Recognition of Ybl77 by a designed nanobody

The target is Ybl77, a protein from Enterobacteriaceae, and the binder is a nanobody (VHH). All structures and binding outcomes described here are computed, and none is measured.

Target sequence: MKKVFTQEEREKIKRQVVELVRQSGRETLRQLEAKTGATRYLLSVLARELVASGDVYNSGYGLFPSEQARKDWQNARKKTIKGKGEKTGCG

Starting nanobody: QVQLQESGGGLVQAGGSLRLSCAASERISSFANMGWYRQAPGKEREFVATILKLGVSAYADSVKGRFTISRDNAKNTVYLQMNSLKPEDTAVYYCAAGRLARGDEYDYWGQGTQVTVSS

Co-folded model of the target and the binder:
């Protein structure tokens, strides 16, 4: 038989998701599944609700605590790639 | 090869309390969920309670408000505190654990502990 979480229990999971996203700066559904133990399907439903309420921001790269956090993450990733320039060396 | 070992069952009068323990042979933090099920004679095994990795729990309607599932990662143990016990709670109680978050599917089961509630 399927376990059915009540609205109160779902709200607890949502609070955990928000806290995880804020602490790490970015979470994917796979990461949230591994950390919370909730199914990816349930997390997708709850994440959609959190996006609608403005508590997290969704993108192709996961959930972020804000739109600015998403932009900062993408810019930092872009700078990291550029900053890994070859060591120009002469031996 | 994960071993789950239940304990704490016994005979108790209606209205009484018992606490069941389920000790695991590996870190319980590696499981997506753990839970308790029970089976009375002549009946199908039924869900009692589950607890997710970060502590969110769910209960069967028949035990809500009376039973509390909890876990202690340091002791590798999950507990079921059973209060206000009724004769209809009489059953063998099984601990279960799932490595993946797959709803009602559990990879590991204990051997069970008998709970008998007399009126």
């Amino acid at each position: 038989m399927k376990k059915v979480f009540t609205q109160e229990e779902r709200e607890k999971i949502k609070r955990q998701v928000v806290e995880l996203v804020r602490q790490s700066g970015r979470e994917t559904l796979r990461q949230l599944e591994a950390k919370t133990g909730a199914t990816r399907y349930l997390l997708s439903v709850l994440a959609r609700e959190l996006v609608a309420s403005g508590d997290v921001y969704n993108s192709g790269y996961g959930l972020f605590p804000s739109e600015q956090a998403r932009k900062d993450w993408q810019n930092a990733r872009k700078k990291t790639i550029k900053g890994k320039g070859e060591k120009t060396g002469c031996g | 090869q994960v071993q789950l070992q239940e304990s704490g069952g016994g005979l108790v009068q209606a209205g009484g309390s018992l606490r069941l323990s389920c000790a695991a042979s590996e870190r319980i933090s590696s499981f997506a969920n753990m839970g308790w099920y029970r089976q009375a004679p002549g009946k199908e095994r039924e869900f009692v309670a589950t607890i997710l990795k970060l502590g969110v729990s769910a209960y069967a309607d028949s035990v809500k408000g009376r039973f509390t599932i909890s876990r202690d990662n340091a002791k590798n143990t999950v507990y079921l505190q059973m209060n206000s016990l009724k004769p209809e709670d009489t059953a063998v109680y099984y601990c279960a654990a799932g490595r993946l978050a797959r709803g009602d599917e559990y990879d590991y089961w204990g051997q069970g502990t008998q709970v008998t509630v007399s009126s």

Residues are numbered sequentially along each chain, not by an antibody scheme. The starting design meets the target's N-terminal loop (M1 to F5), helical residues from E9 to Q16, and a stretch from E33 to T39 where a helix runs into a loop.

In the nanobody's CDR2, L52 rests against target F5, G37 and A38, while K53 hydrogen-bonds to the backbone of target A34 and T36. Binder L54 lies against target Q16, K35 and T36, V56 against target F5, E9, K12 and I13, and A58 against target F5. In CDR3, A101 meets target E33 and T39, D104 hydrogen-bonds to the backbone of target M1 and K2, and G103 and Y106 hydrogen-bond to target K3. That lysine also touches the binder's framework F47 and CDR2 T50. Each round mutates the running best, which is at first this design.

Round 1. Scoring L52M, L54D and D104I suggests far poorer binding to the target. The model cannot place the variant with confidence, so only the old contacts offer clues. In CDR2, methionine replaces the branched leucine against target F5, and aspartate puts a charge where leucine covers target Q16, K35 and T36. In CDR3, isoleucine has no side-chain group to bond with the backbone of target M1 and K2. Any of these could be costly, and the starting design stays.

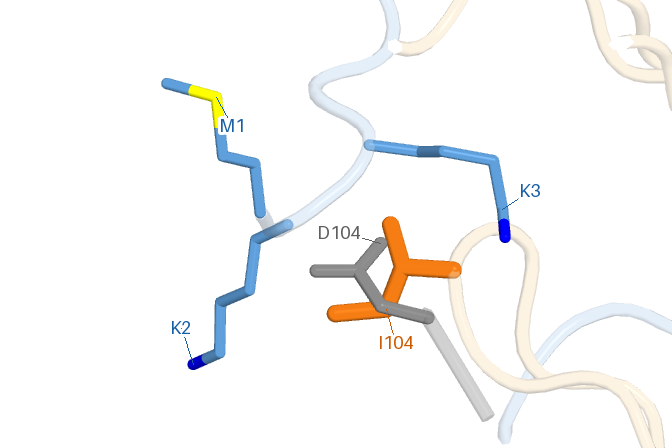
D104I is shown near target M1, K2 and K3, with the old side chain gray, the new one orange and target residues blue. Throughout, dashed lines are the polar contacts of just the one model drawn; some don't hold up in repeat predictions, and the text doesn't count them.

Round 2. By the model's reckoning, the S57T, A58L and D104G variant is a much weaker binder than the running best. No reliable complex emerges. In CDR2, S57 only grazes target E9, but A58 sits against target F5, where leucine may be too large. Glycine at 104 removes an acid from the target's positively charged N-terminus. The effects cannot be separated, and none of the mutations is kept.

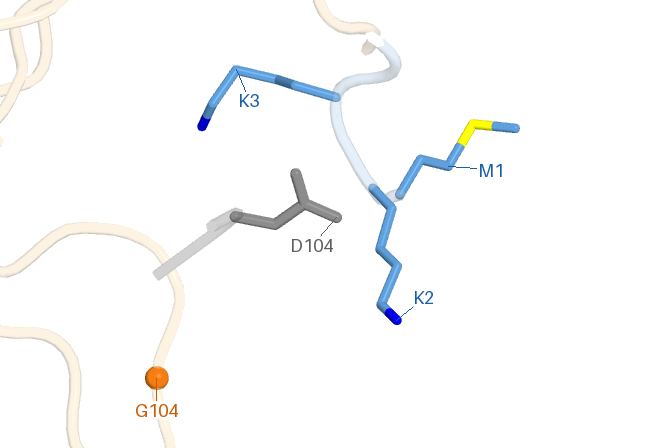
D104G is shown near target M1, K2 and K3.

Round 3. As a result of A58G and Y59F, predicted affinity increases. Both lie in CDR2. Where alanine presses on target F5, glycine only brushes V4 and F5, and the ring at 59, now without its hydroxyl, trades a faint contact with target E9 for one with V4. Binder F47 moves from target K3 to V4, while T50 loses target K3 and V56 loses target K12. The trimmed side chains may let the target's N-terminal loop settle more comfortably, though the contacts show no obvious gain. This variant becomes the running best.

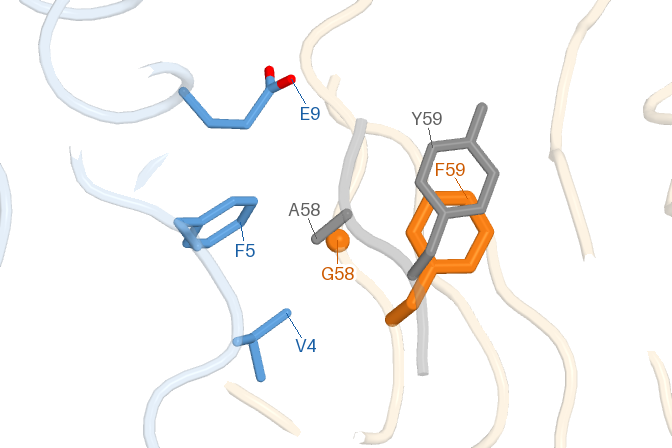
A58G and Y59F are shown with target V4, F5 and E9.

Round 4. Scoring K53V, S57E and G103P suggests much poorer binding, and the variant is set aside. Its placement on the target is uncertain. Valine cannot reproduce the hydrogen bond from the K53 side chain to the backbone of target A34, and glutamate at 57 brings a like charge toward target E9. Binder G103 now only skims target T39, but proline there could restrict the shape of CDR3.

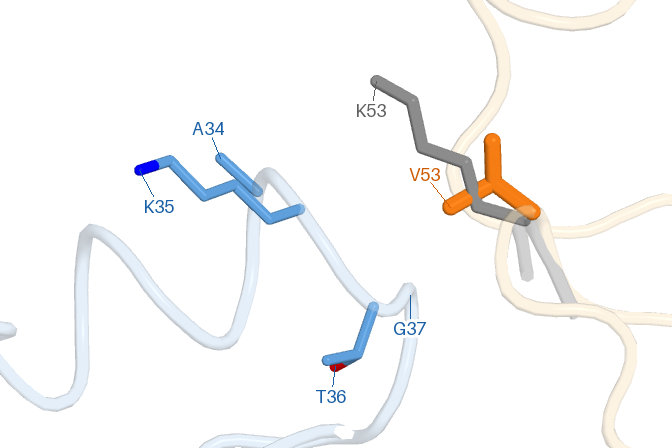
K53V is shown beside target A34, K35, T36 and G37.

Round 5. By the model's reckoning, the L52A and D104N variant binds far more weakly than the running best, which stands. There is no dependable structure to inspect. Alanine is probably too short to fill the space that L52 occupies between target F5, G37 and A38. Asparagine keeps roughly the shape of D104, which now rests on target M1, but gives up its charge.

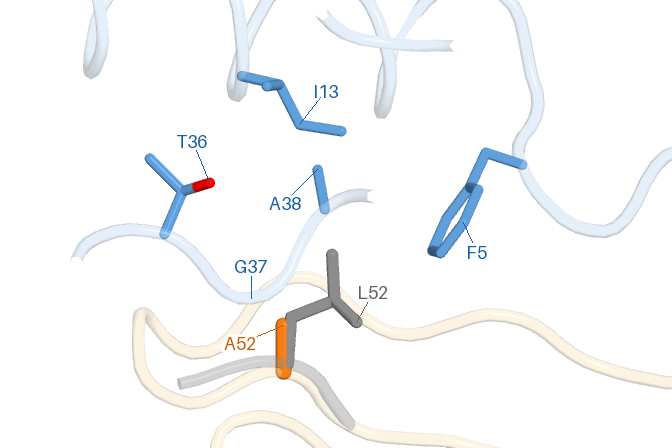
L52A is shown among target F5, I13, G37 and A38.

Round 6. As a result of S57T and D104R, predicted affinity falls sharply, and neither is retained. The model finds no convincing way to seat the variant. Threonine adds a methyl group where serine lightly touches target F5 and E9. Arginine reverses the charge next to target M1, close to K2 and K3, so repulsion is a plausible cause, although the pair does not isolate it.

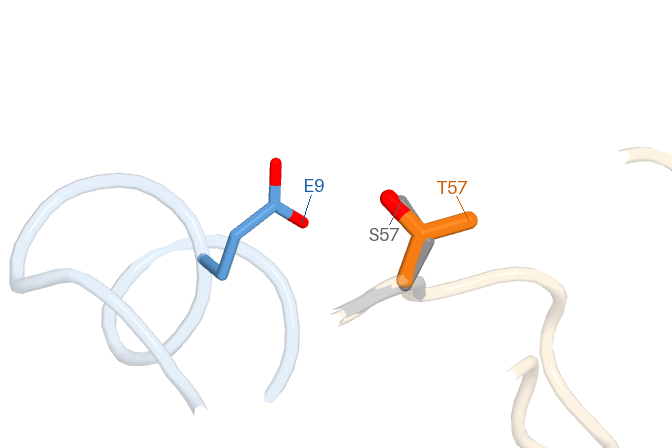
S57T is shown beside target E9.

Round 7. Scoring L52H, V56K and R102Y suggests a large loss of binding. The new contacts cannot be trusted, but the old ones give a likely reason. Binder L52 and V56 cover a largely nonpolar surface that includes target F5, I13 and A38, where a polar histidine or a charged lysine would be costly to bury. R102 in CDR3 only grazes target T39, so the tyrosine's part is unclear. The running best is unchanged.

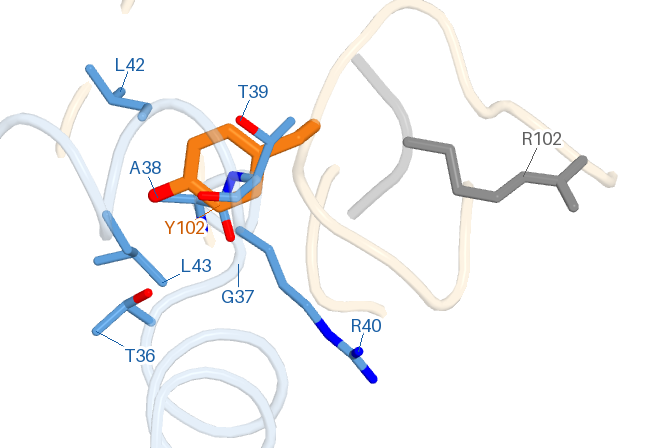
R102Y is shown with target T36 to R40, L42 and L43.

Round 8. By the model's reckoning, the K53L and A101T variant is a far weaker binder, and it is dropped. It has no well-defined position on the target. Leucine, like valine earlier, lacks a side-chain donor for the backbone of target A34. Threonine branches close to the main chain and may fit poorly where A101 now lies against target E33 and G37.

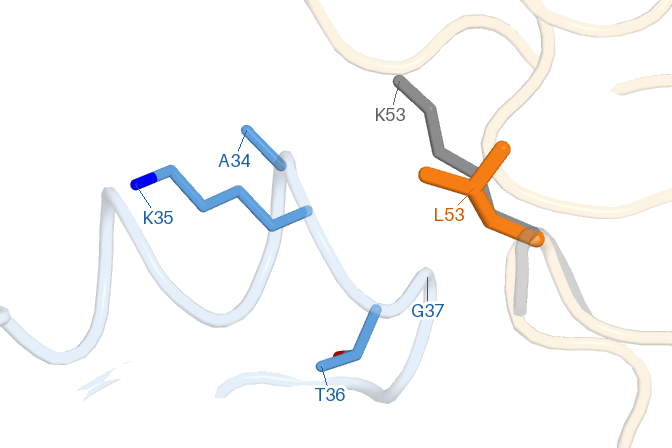
K53L is shown beside target A34, K35, T36 and G37.

Round 9. As a result of V56S and A101L, computed affinity decreases greatly. No credible binding arrangement remains. Serine offers a small polar group where valine fits against target F5, E9 and I13, which probably weakens nonpolar packing. Leucine at 101 brings hydrophobic bulk to target E33 and G37, a charged side chain and a stretch of backbone that may suit it badly. Neither mutation goes forward.

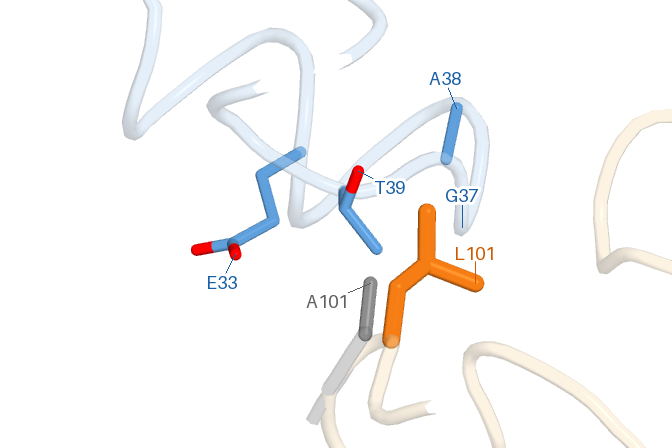
A101L is shown with target E33, G37, A38 and T39.

Round 10. Scoring L54V and S57T suggests poorer binding to the target. Valine at 54 still rests on target Q16 and T36 but no longer reaches K35, and its backbone bonds to the main chain of target T36 instead of to Q16. Threonine at 57 just brushes target E9. Binder V56 slips off target F5 and E9 and onto K12, while F47 returns from target V4 to K3 and D104 gains target K2. The shorter side chain at 54 may seat CDR2 less well, though S57T could contribute. The running best stays.

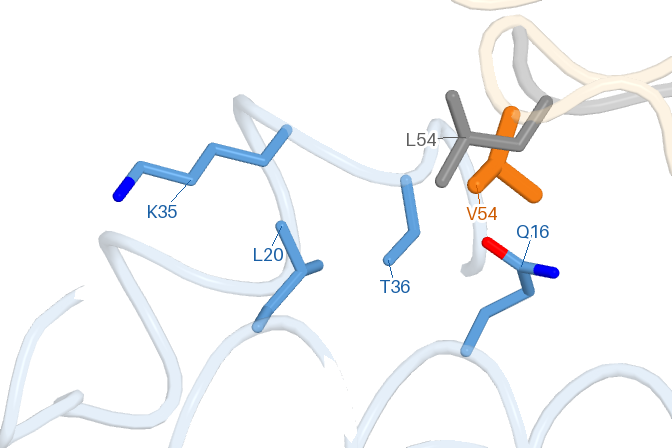
L54V is shown among target Q16, L20, K35 and T36.

Round 11. By the model's reckoning, the A32H, L52N and R102H variant is much weaker than the running best and does not replace it. The complex cannot be modelled with confidence. Asparagine is close to leucine in size but polar, and is probably a poor partner for target F5 and A38. Histidine at 32 in CDR1 adds a ring where alanine just reaches target T36 and G37, while histidine at 102 alters a marginal contact with target T39.

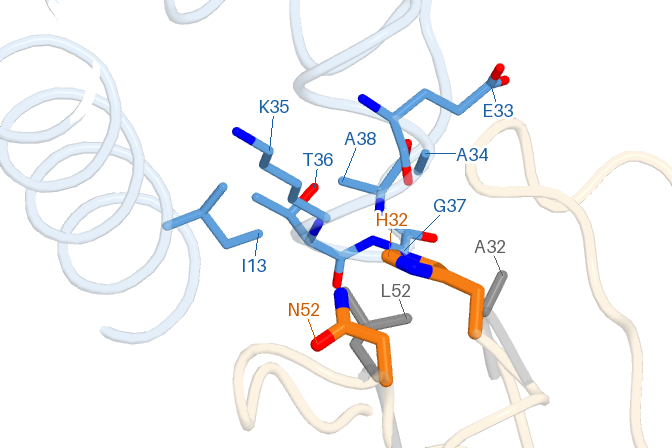
L52N and A32H are shown with target I13 and E33 to A38.

Round 12. As a result of L52A, R102K and G103E, predicted affinity drops steeply, and the variant is discarded. Its bound position is unresolved. Alanine again removes most of the side chain that meets target F5, G37 and A38. Near target T39, lysine preserves the charge at 102, while glutamate adds bulk and charge in place of a flexible glycine. The shared result with round 5 casts suspicion on L52A without proving it responsible.

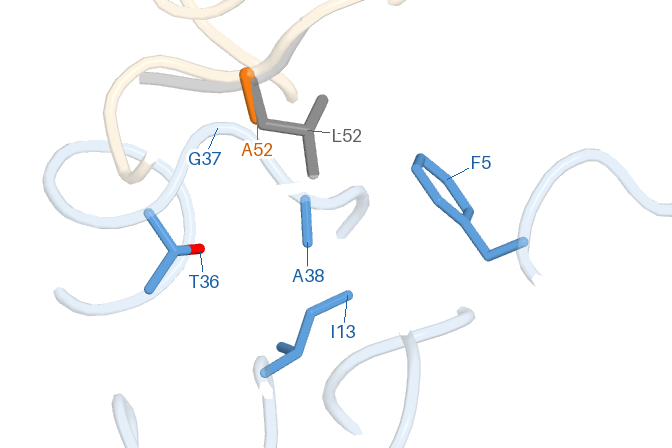
L52A is shown with target F5, I13 and T36 to A38.

Round 13. Scoring V56T and A101L suggests far poorer binding, so the running best holds. No trustworthy complex results. Threonine has nearly the shape of valine but puts a hydroxyl near target F5 and I13. Leucine again replaces the alanine against target E33 and G37. As in round 9, the loss could come from polarity at 56, nonpolar bulk at 101, or both.

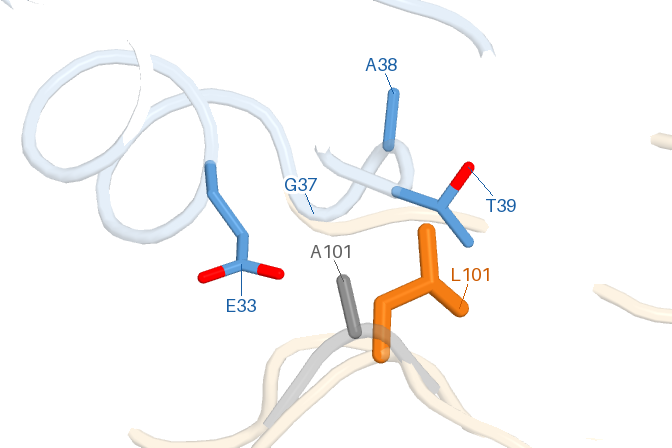
A101L is shown near target E33 and G37 to T39.

Round 14. By the model's reckoning, the N33S and K53A variant is a much weaker binder, and it is not kept. The model cannot settle where it sits. N33 in CDR1 has only a glancing contact with target G37, whereas alanine at 53 removes the side chain that bonds to target A34. Valine, leucine and alanine at 53 all accompany large predicted losses, which suggests a role for lysine's reach or amino group.

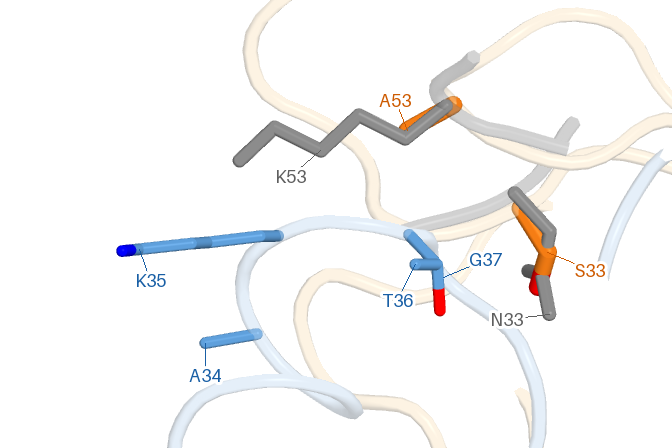
K53A and N33S are shown with target A34, K35, T36 and G37.

Round 15. As a result of L52F, V56A and G58F, modelled affinity decreases sharply. The variant finds no secure seat. All of these CDR2 positions border target F5: the rings at 52 and 58 may crowd it, while alanine at 56 may leave a gap over target I13. Aromatic groups offer no evident benefit in this combination, and the running best remains.

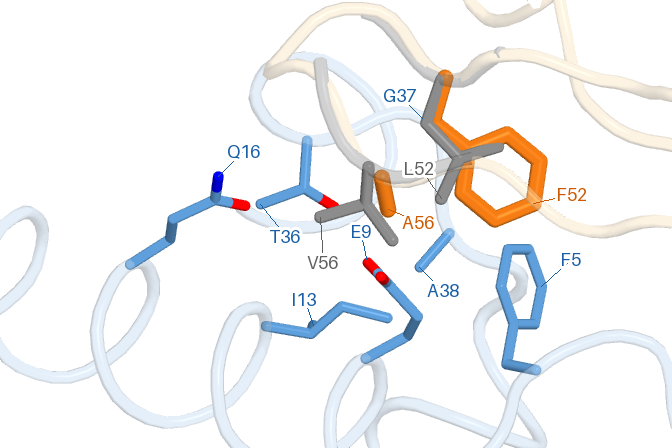
L52F and V56A are shown with target F5, E9, I13, Q16 and T36 to A38.

Round 16. Scoring S57K and A101N suggests better binding to the target. Where serine only skims target F5 and E9, K57 hydrogen-bonds to E9 through its backbone. Its positive charge may also suit that acidic neighbor, although no salt bridge appears. Asparagine at 101 gives up alanine's contact with target E33, bonds to the backbone of target G37 and lies against A38 and T39. An amide can pair with loop backbone as leucine cannot, and it reaches farther than threonine. Binder A32 also closes onto target G37. Either mutation may supply the gain, and both enter the running best.

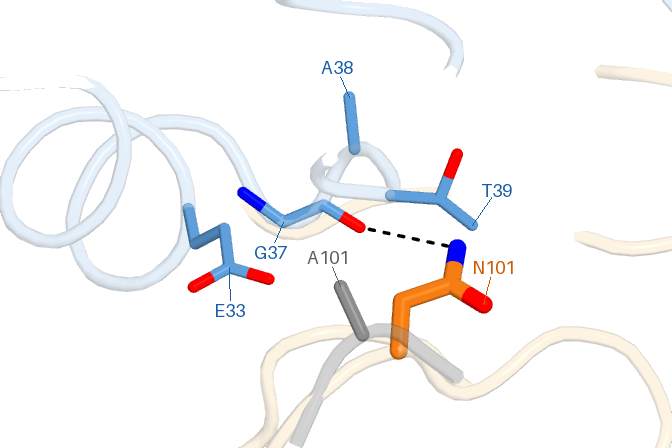
A101N is shown with target E33, G37, A38 and T39.

Round 17. By the model's reckoning, the N33S, F59H and D104E variant is a weaker binder than the running best. In that design F59 makes a main-chain hydrogen bond with target V4, which H59 merely brushes. Binder positions 33 and 104 have no stable target contact before or after. Meanwhile N101 loses its hold on target G37, A38 and T39, so part of the cost may be an indirect disturbance of CDR3. The variant is set aside.

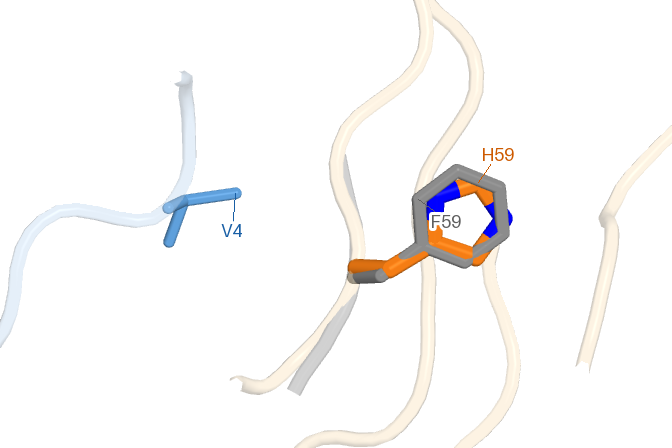
F59H is shown beside target V4.

Round 18. As a result of L54A, V56L and K57V, predicted affinity decreases greatly, leaving the running best in place. No reliable interface is available. Alanine probably uncovers much of target Q16, K35 and T36, and leucine at 56 may overfill the space beside target F5 and I13. Valine at 57 removes the positive charge near target E9 and could disturb the backbone bond to it.

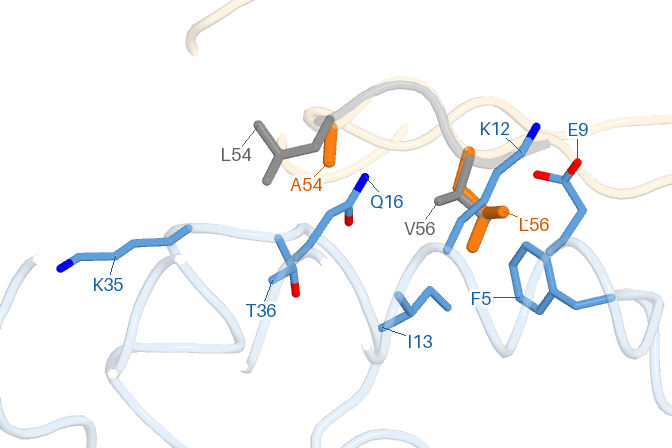
V56L and L54A are shown with target F5, E9, K12, I13, Q16, K35 and T36.

Round 19. Scoring T50R, F59H and D104E suggests better binding, and the variant becomes the running best. The nanobody shifts on the target. Threonine at 50 simply rests on target F5, whereas arginine keeps that contact, bonds to the backbone of target V4 and forms a salt bridge with target E9. Binder E104, unlike the unengaged aspartate, lies against target K2 and T39 and pairs with the main chain of K3. Position 59 exchanges its bond to target V4 for a light touch on T6. Binder N33 gains hydrogen bonds to target K3 and G37, while F47 loses target V4, V56 loses target F5, and N101 loses its bond to target G37. Since F59H and D104E also occur in round 17, the difference points to R50, the retained N33, or both.

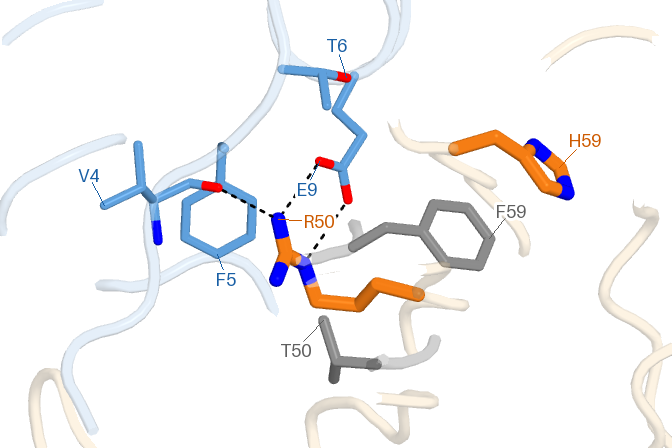
T50R and F59H are shown with target V4, F5, T6 and E9.

The best design overall is that of round 19, which carries T50R, S57K, A58G, Y59H, A101N and D104E relative to the start. It is predicted to bind far better than the starting design, and its interface is modelled with confidence.

Final nanobody: QVQLQESGGGLVQAGGSLRLSCAASERISSFANMGWYRQAPGKEREFVARILKLGVKGHADSVKGRFTISRDNAKNTVYLQMNSLKPEDTAVYYCAAGRLNRGEEYDYWGQGTQVTVSS

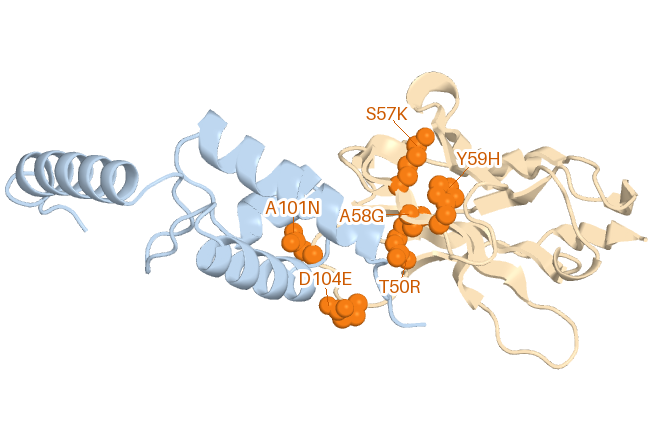
The whole final complex is shown with the target pale blue, the binder pale orange and the side chains that differ from the start as orange spheres.

The predictions favor an aliphatic core in the binder's CDR2: L52 against target F5, I13, G37 and A38, L54 against target Q16, K35 and T36, and V56 along the target helix from E9 to Q16. Every variant altering these residues is predicted to bind less well, whether the replacement is smaller, larger or more polar. The same holds for binder K53, although its final bond to target T36 uses only backbone and does not explain the preference for lysine.

Around this core, the predictions favor polar groups that match the target's charges and loop backbone. Binder R50 pairs with target E9, framework K64 with target E8, and N33 with target K3 and G37. The binder's acidic E104 and E105 lie by the target's basic N-terminus, while framework Y37, R45 and W109 surround target M1. Glycine at binder position 58, lysine at 57 and asparagine at 101 each arrive with a predicted gain, though none is a main contact in the final complex.

The predictions argue against resizing the core or making it polar, losing the acid at 104, and placing large hydrophobic residues at 58 or 101. Because every round combines mutations, these preferences are inferences, and each may depend on the residues around it.